The target was a DUF1508 domain-containing protein from Bacillales, possibly just one domain of it: MEGNIQVNGKHYQCECTYDGDSQYNVQVRNGKNVVANYKISAGSEGEVLESAQAHFAADVELGNVKG

The starting binder was an antibody Fv, with VH and VL each numbered sequentially: VH: EVQLVESGGGLVQPGGSLRLSCAASGFTFSYAAMNWVRQAPGKGLEWVGEISNIFLKYTTHYAESVKGRFTISRDDSKNSLYLQMNSLKTEDTAVYYCARALNRYNSSGSYTTIFGPWGQGTTVTVSS VL: DIVMTQTPLSLSVTPGQPASISCKSSQSVLDSDGNINLNWVLQKPGQSPQRLIYEASKRFSGVPDRFSGSGSGTDFTLKISRVEAEDVGVYYCMQTLKGTTFGQGTKLEIK

Structure prediction before any mutation:
Amino acid sequence: MEGNIQVNGKHYQCECTYDGDSQYNVQVRNGKNVVANYKISAGSEGEVLESAQAHFAADVELGNVKG
Amino acid sequence: EVQLVESGGGLVQPGGSLRLSCAASGFTFSYAAMNWVRQAPGKGLEWVGEISNIFLKYTTHYAESVKGRFTISRDDSKNSLYLQMNSLKTEDTAVYYCARALNRYNSSGSYTTIFGPWGQGTTVTVSS
Amino acid sequence: DIVMTQTPLSLSVTPGQPASISCKSSQSVLDSDGNINLNWVLQKPGQSPQRLIYEASKRFSGVPDRFSGSGSGTDFTLKISRVEAEDVGVYYCMQTLKGTTFGQGTKLEIK
């Protein structure tokens, strides 16, 4: 499943793959480039996207991702 | 700009109560864990407790020295963190800081907890 | 109950000279995935604490590159390659793996 997240006014594409046991693998992309990967526990794909946005926002603040 | 501003400190007698506030701005408050840390006069930093973020369900944890007397709460709609202090003792005299904690996640689903920034502090004096 | 022990507790340094601060934990601050839950914090005189280093070795934005952190497991070091007058204050290491615990602090002064 694909979604969209936004950090600092910039949009990123997210690919979420269910991995069982309420776990999702999330790949964050800037265009064709993968800029982050997360494993997220959530009850739904909507919760996954909001959590991914929070995780990614933290990495952007810390300078771990080129924005 | 991330900013944290504590308020509510003052002079109180032993056995009294006080409520501290921390106003936050410049970040999505509900995504952050929040902490209280205190510093007694001339002493080092001492962790008081935490309240987690929306994704970790707002759980609280406390240092043993304050457990049962202090309560941490938050109101995400007001970007505010609170510390309710009851049954105050003279050893609770300190500058109280709020601090934001970020959880930095990895691809295995675990995370590290990263403190900062910190507020300017508010002074609580417990004296008879 | 992870105890953080800093040495030295006080350090007096001539400007331009290096400084080194040791932080040892009573238990590993690595989680089961190898993540390092160690931060360094500076409190300048009369100021609130400010963040310096996260995950043992990573500088926060705006922290000069003369500050460096290293170590793993239970043994960590903060180094300042060339001490400046603005570096005076108390340096704390802190672990965030199980609750949060601070070292006693290391007071850095200029002589």

The site was a largely helical, acidic surface of the target, bordered by a strand carrying Asn37, Tyr38 and Lys39. At one end, VH Tyr31 and VH Phe55 lay against target Glu50 and Ala54. Further along, CDR-H3 covered target His55 and Ala58 and paired its arginines with target Asp59 and Glu61, while both chains gathered around target Leu62. Every structure and every effect on binding described here was computed by a model, and none was measured.

The first design combined VH Y31N and VH F55Y. The predicted binding call for the pair was a loss. In CDR-H1, Tyr31 had rested on target Glu50 and Ala54 and hydrogen-bonded to Gln53, while Phe55 in CDR-H2 had covered target Glu50, Ser51 and Ala54. Asparagine removed one ring, and tyrosine added a polar hydroxyl to the other. The new complex could not be placed reliably, and neither swap could be singled out. The starting binder remained the current lead.

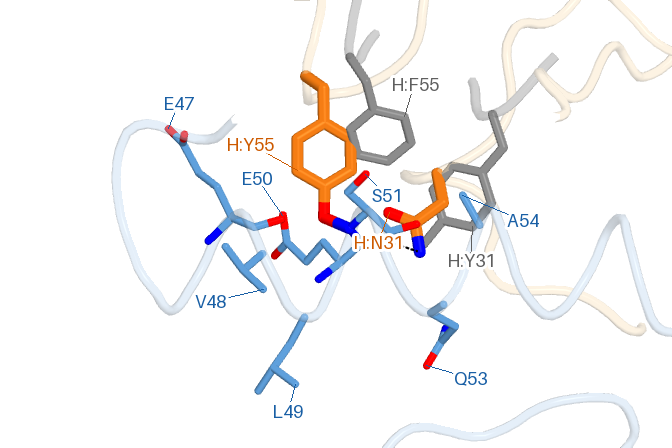
VH Y31N and F55Y, with old side chains in gray, new ones in orange, and target Glu47, Val48, Leu49, Glu50, Ser51, Gln53 and Ala54 in blue. Dashes in these pictures mark polar contacts in a single prediction; the text goes by what most predictions agree on, which may be fewer bonds.

The next design carried VL F60Y in CDR-L2. Against the current lead, it was predicted to be a poorer binder. VL Phe60 had made a hydrophobic contact with target Leu62. Tyrosine kept the ring, but burying a hydroxyl without a partner costs energy. That was a plausible reason for the loss, although the new pose was too uncertain to confirm it.

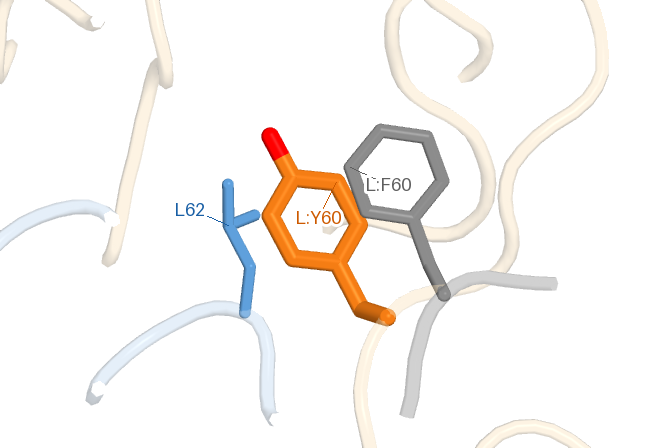
VL F60Y beside target Leu62.

In CDR-H3, the following design made VH L102H. Per the model, this probably boosted affinity for the target by a large margin. Leucine had packed against target Ala58, and histidine kept that contact while adding a hydrogen bond to target Glu61. A compact ring with polar nitrogens can both cover a methyl group and engage a carboxylate, which may have explained the gain. This design became the current lead.

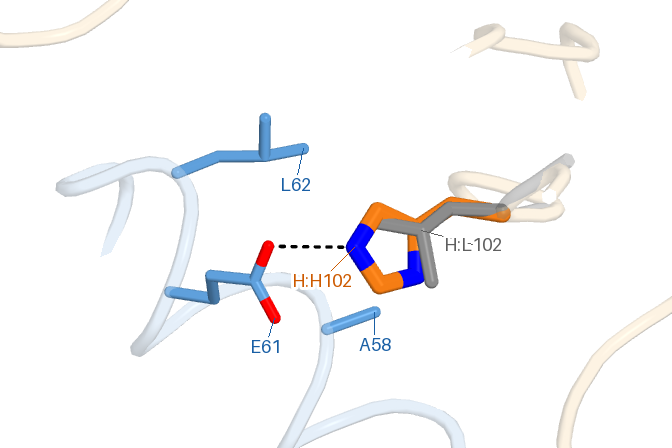
VH L102H with target Ala58, Glu61 and Leu62.

Further along the same loop came VH Y105F. Scoring placed its predicted binding far below the current lead. VH Tyr105 had lain against target His55, and the phenylalanine variant had no dependable pose. Only the hydroxyl had been removed, which suggested that it mattered, but the old packing contact did not explain why.

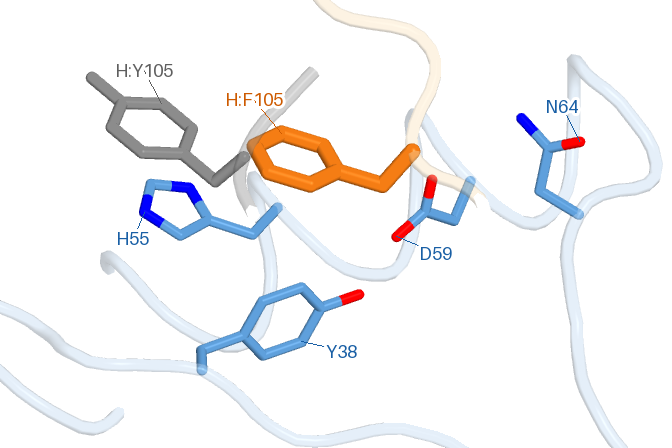
VH Y105F overlaid on the earlier pose, with target Tyr38, His55, Asp59 and Asn64.

VH Y31L was then paired with VH Y105I. With these swaps made, recognition of the target was expected to deteriorate sharply. The tyrosines had served separate patches, VH Tyr31 at target Glu50, Gln53 and Ala54, and VH Tyr105 at target His55. Leucine and isoleucine are hydrophobic but offer neither a flat face nor a hydrogen-bonding group. Their contacts could not be established, and either swap could have caused the drop.

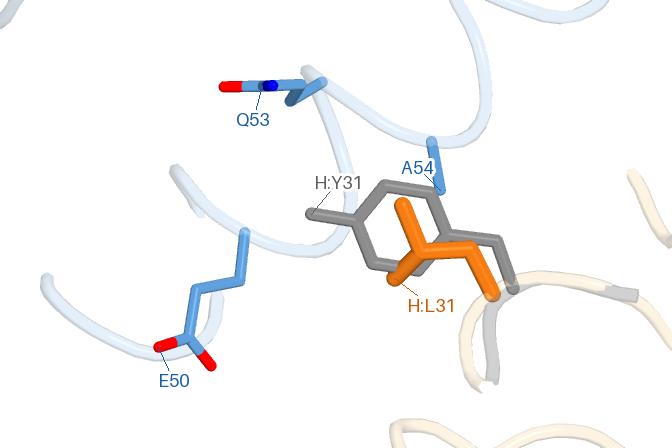
VH Y31L near target Glu50, Gln53 and Ala54.

Another design joined VH Y31I to VH Y105F. Here the call was that predicted binding went far down. Isoleucine put a short, branched side chain where a ring had reached target Gln53, and no trustworthy arrangement emerged. Because VH Y105F had already done badly alone, this result said little about isoleucine itself.

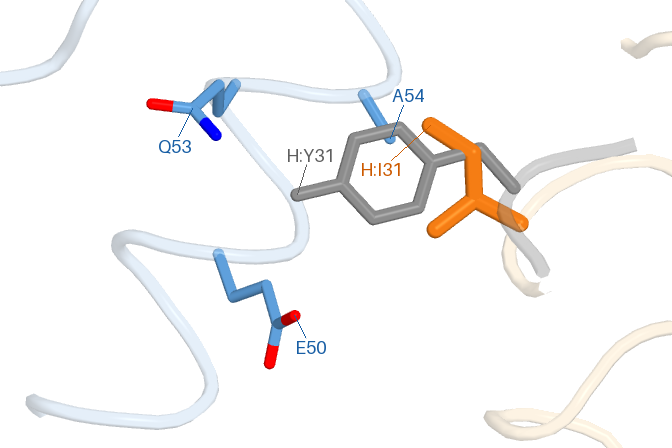
VH Y31I overlaid on the earlier pose, with target Glu50, Gln53 and Ala54.

VH Y31N was next made by itself. The computed binding call was a large loss. Asparagine can form hydrogen bonds, but it was probably too small to replace the tyrosine's packing on target Glu50 and Ala54 while also reaching Gln53. Although its placement stayed uncertain, this single swap tied the loss directly to VH position 31.

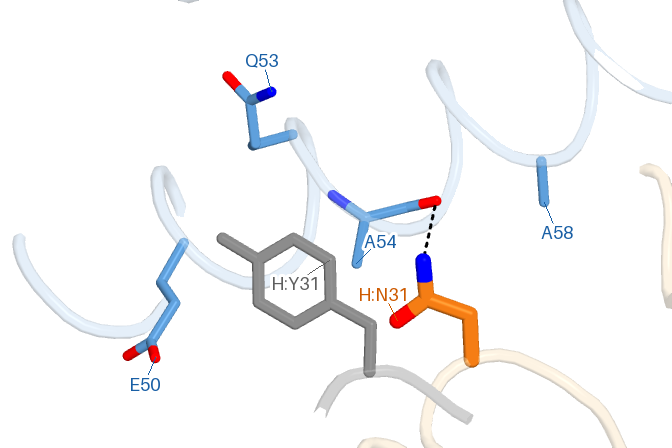
VH Y31N with target Glu50, Gln53, Ala54 and Ala58.

Two CDR-H3 swaps, VH H102Y and VH S108H, came together. Against the current lead, they were predicted to leave a much poorer binder. VH His102 had contacted target Ala58 and hydrogen-bonded to Glu61, whereas VH Ser108 had only grazed target Lys39. Both replacements were larger, so crowding was possible, but there was no reliable structure in which to check.

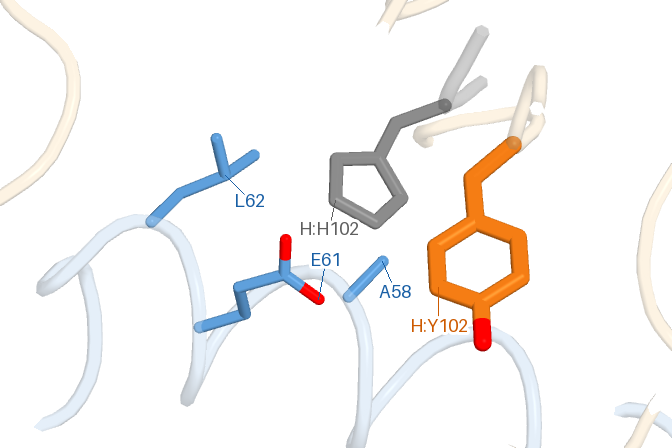
VH H102Y beside target Ala58, Glu61 and Leu62.

The next design carried VH Y31M and VH R104N. According to the model, these probably lowered affinity a great deal. VH Arg104 in CDR-H3 had formed a salt bridge with target Asp59 and leaned on Leu62, and asparagine had neither its charge nor its reach. Methionine, meanwhile, replaced the rigid ring over target Glu50 and Ala54 with a flexible chain. The new contacts were unresolved, and both swaps may have contributed.

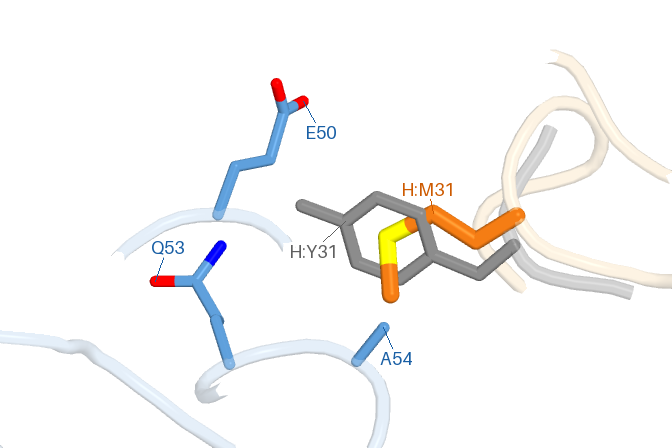
VH Y31M overlaid on the earlier pose, with target Glu50, Gln53 and Ala54.

VH N106S in CDR-H3 was combined with the framework swap VL Y54T. Their computed binding ranked far below the current lead. VH Asn106 had merely brushed target Asn37, Tyr38 and Lys39, but VL Tyr54 had packed against target Leu62 and hydrogen-bonded to Asn64. Threonine seemed too short to do both jobs, making it the likelier cause, though the variant's pose was unclear and the swaps were not separated.

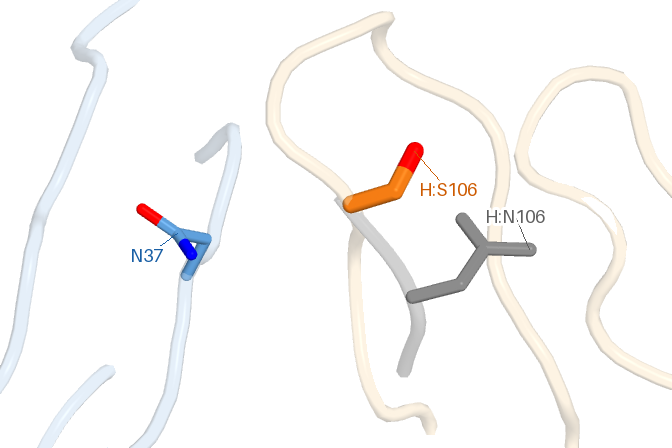
VH N106S near target Asn37.

VL Y54T also appeared alongside VH N103W in CDR-H3. With this pair in place, recognition was predicted to deteriorate severely. VH Asn103 had made only glancing contact with target Ala58, and the model could not settle where the much bulkier tryptophan went. Two poor designs now shared VL Y54T, which strengthened the suspicion against it without clearing either partner.

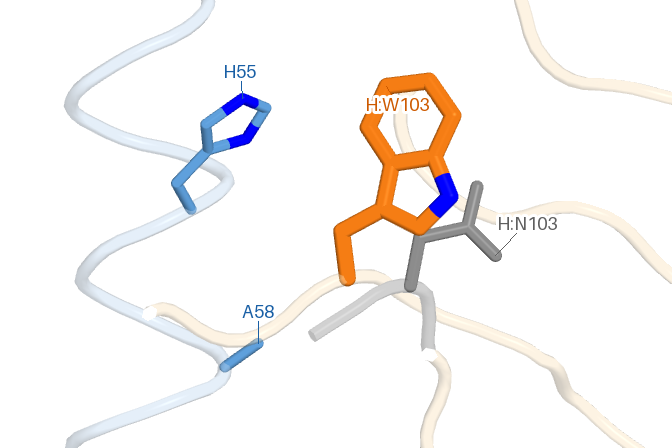
VH N103W overlaid on the earlier pose, with target His55 and Ala58.

In CDR-H1, a design combined VH S30R and VH Y31W. The call here was that predicted binding went up. VH Ser30 had made no lasting contact, whereas arginine formed a salt bridge with target Glu50. Tryptophan traded the tyrosine's hydrogen bond to target Gln53 for one to Glu50, and it spread across Glu50, Gln53, Ala54 and Ala57. Alanines leave room on a helix for a broad ring, so both shape and charge plausibly helped, in unknown shares. Both swaps joined VH His102 in the current lead.

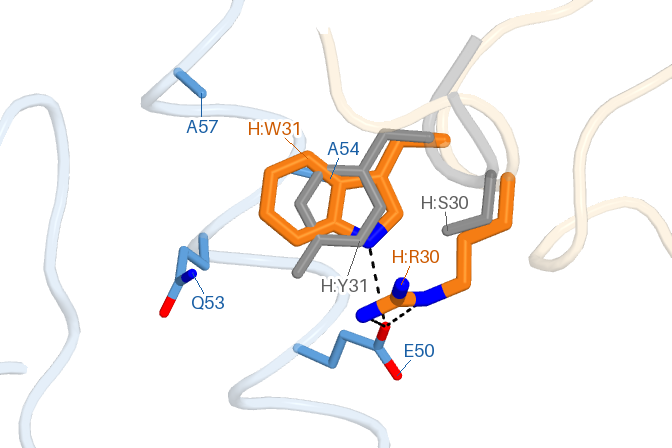
VH S30R and Y31W with target Glu50, Gln53, Ala54 and Ala57.

VH W31L was then made with VH G109Y. The modelled binding call was a heavy loss. Leucine could not supply the tryptophan's hydrogen bond to target Glu50 and had less surface to lay along the helix. In CDR-H3, VH Gly109 had scarcely touched target Lys39, but replacing a glycine can restrict a loop's shape. With no dependable pose, both explanations stayed open.

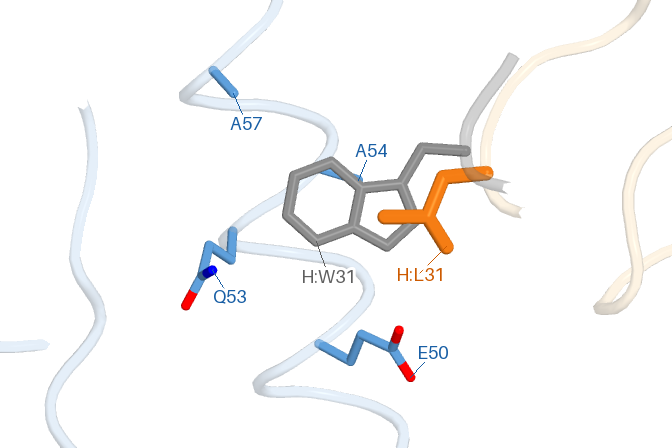
VH W31L overlaid on the earlier pose, with target Glu50, Gln53, Ala54 and Ala57.

The single swap VH W31E followed. Per the model, it probably reduced affinity steeply. It removed the ring that had covered target Glu50, Gln53, Ala54 and Ala57, and introduced a negative charge where Glu50 had been a direct neighbor. Lost packing and repulsion were reasonable inferences, although the glutamate's actual position was uncertain.

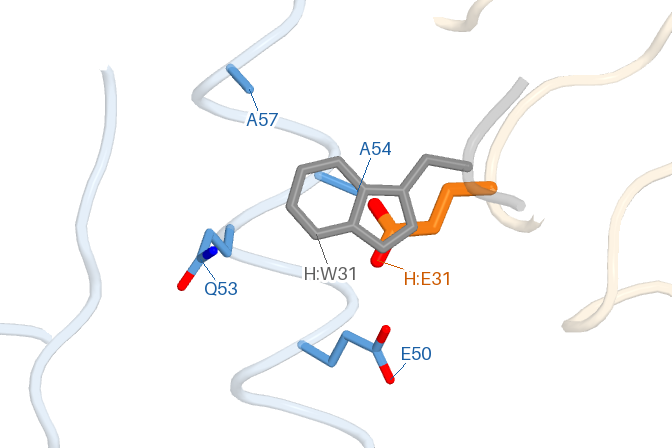
VH W31E overlaid on the earlier pose, with target Glu50, Gln53, Ala54 and Ala57.

In CDR-H2, the next design made VH F55H. Scoring put its predicted binding far beneath the current lead. Phenylalanine had sat against target Glu50, Ser51 and Ala54, while the smaller, more polar histidine could not be placed with confidence. The position appeared to prefer a nonpolar ring, a reading also consistent with the earlier pair containing VH F55Y.

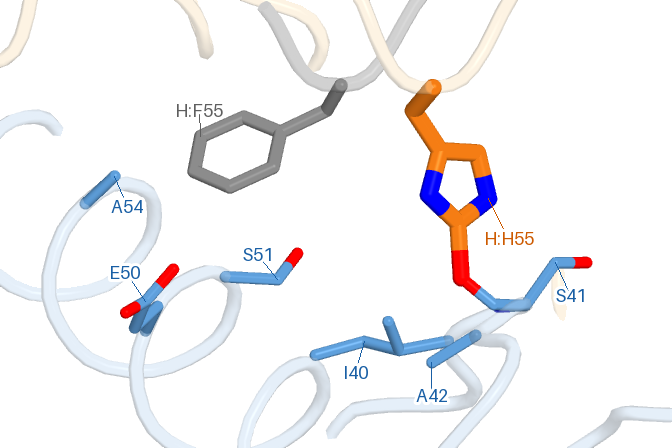
VH F55H with target Ile40, Ser41, Ala42, Glu50, Ser51 and Ala54.

VH R100L and VH R104K changed both CDR-H3 arginines. Relative to the current lead, the result was predicted to be a far weaker binder. Leucine could not maintain the salt bridge from VH Arg100 to target Glu61. Lysine kept the charge of VH Arg104, which had met target Asp59 and Leu62, but lacked the flat guanidinium group that pairs so well with carboxylates. No firm pose emerged, and whether lysine alone would be tolerated remained unknown.

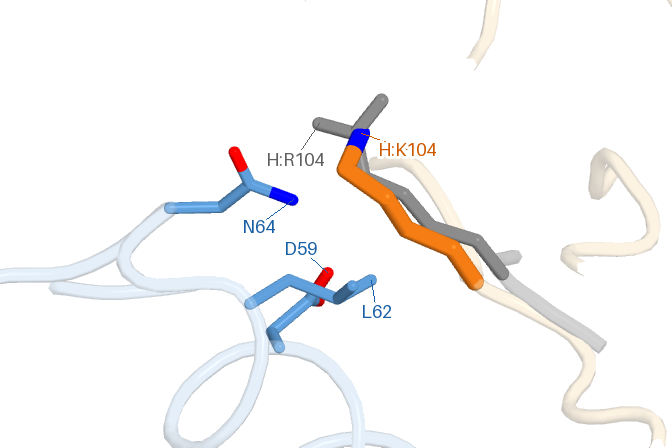
VH R104K overlaid on the earlier pose, with target Asp59, Leu62 and Asn64.

Another CDR-H3 design combined VH H102L with VH S107D. With these swaps made, recognition of the target was expected to improve. In the current lead, VH His102 still touched target Ala58 but no longer showed its hydrogen bond to Glu61, so giving it up may have cost little. The restored leucine only skimmed those two residues. VH Asp107 rested on target Asn37, as serine had. Attraction to the nearby target Lys39 was conceivable, but no salt bridge appeared, and the contacts did not explain the gain. This design became the current lead.

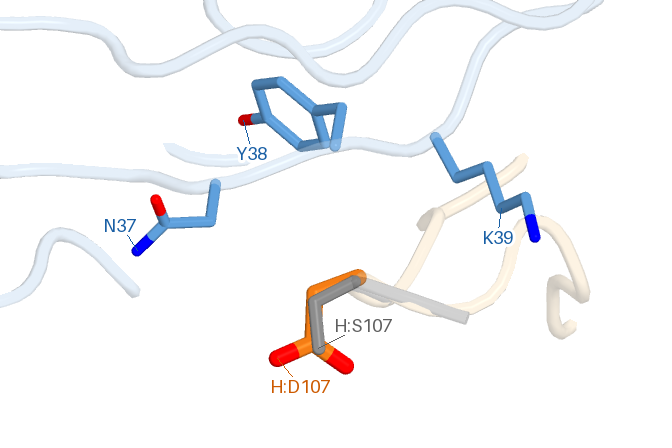
VH S107D beside target Asn37, Tyr38 and Lys39.

VH Y105R was paired with VH I114Q, also in CDR-H3. The call was that computed binding fell a long way. VH Tyr105 had by now packed against target Tyr38 as well as His55, while VH Ile114 had lightly touched target Leu62. The swaps put a flexible charged chain in place of a ring and an amide in place of a hydrocarbon. Lost packing was a plausible cause, but the pose was unreliable, and neither swap was kept.

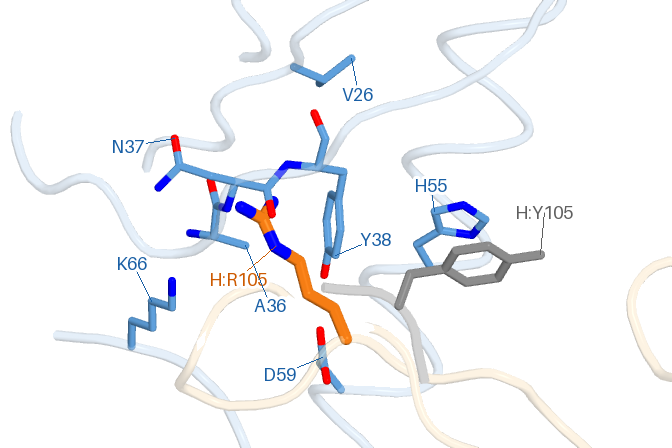
VH Y105R overlaid on the earlier pose, with target Val26, Ala36, Asn37, Tyr38, His55, Asp59 and Lys66.

The best design overall carried VH S30R, Y31W and S107D, with VH position 102 back at leucine. Its interface was confidently modelled, and it was predicted to bind far better than the start.

Its sequence was: VH: EVQLVESGGGLVQPGGSLRLSCAASGFTFRWAAMNWVRQAPGKGLEWVGEISNIFLKYTTHYAESVKGRFTISRDDSKNSLYLQMNSLKTEDTAVYYCARALNRYNDSGSYTTIFGPWGQGTTVTVSS VL: DIVMTQTPLSLSVTPGQPASISCKSSQSVLDSDGNINLNWVLQKPGQSPQRLIYEASKRFSGVPDRFSGSGSGTDFTLKISRVEAEDVGVYYCMQTLKGTTFGQGTKLEIK

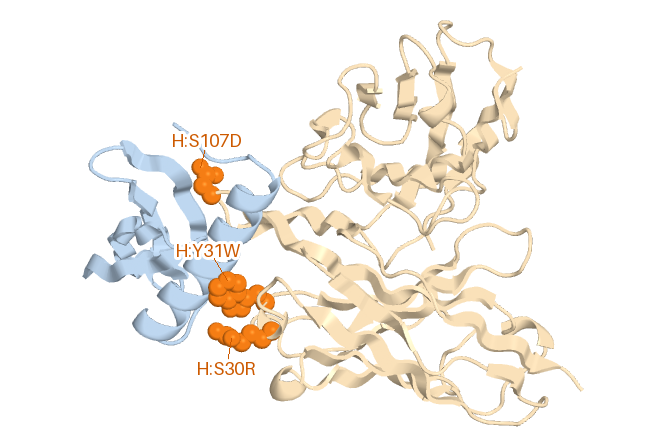
The whole final complex, with the target in pale blue, the binder in pale orange, and side chains that differ from the start as orange spheres.

Taken together, the predictions favored aromatic rings against the target's helical surface, with positive charges meeting its acids. They favored a broad ring at VH 31, best seen as tryptophan alongside VH Arg30, together with phenylalanine at VH 55 and tyrosine at VH 105. In the best design, salt bridges joined VH Arg30 to target Glu50, VH Lys57 to target Glu47, VH Arg104 to target Asp59, and both VH Arg100 and VL Arg51 to target Glu61. VL Tyr54 and VL Phe60 covered target Leu62. The preference at VH 102 was less settled, since histidine beat leucine as a single swap, yet leucine returned in the best design together with VH Asp107.

The clearest things to avoid, according to the single-swap predictions, were asparagine or glutamate at VH 31, histidine at VH 55, removal of the hydroxyl at VH 105, and addition of one at VL 60. The paired swaps argued less directly against aliphatic side chains at VH 31, against replacing the CDR-H3 arginines or VL Tyr54, and against adding bulk where CDR-H3 only brushed the target.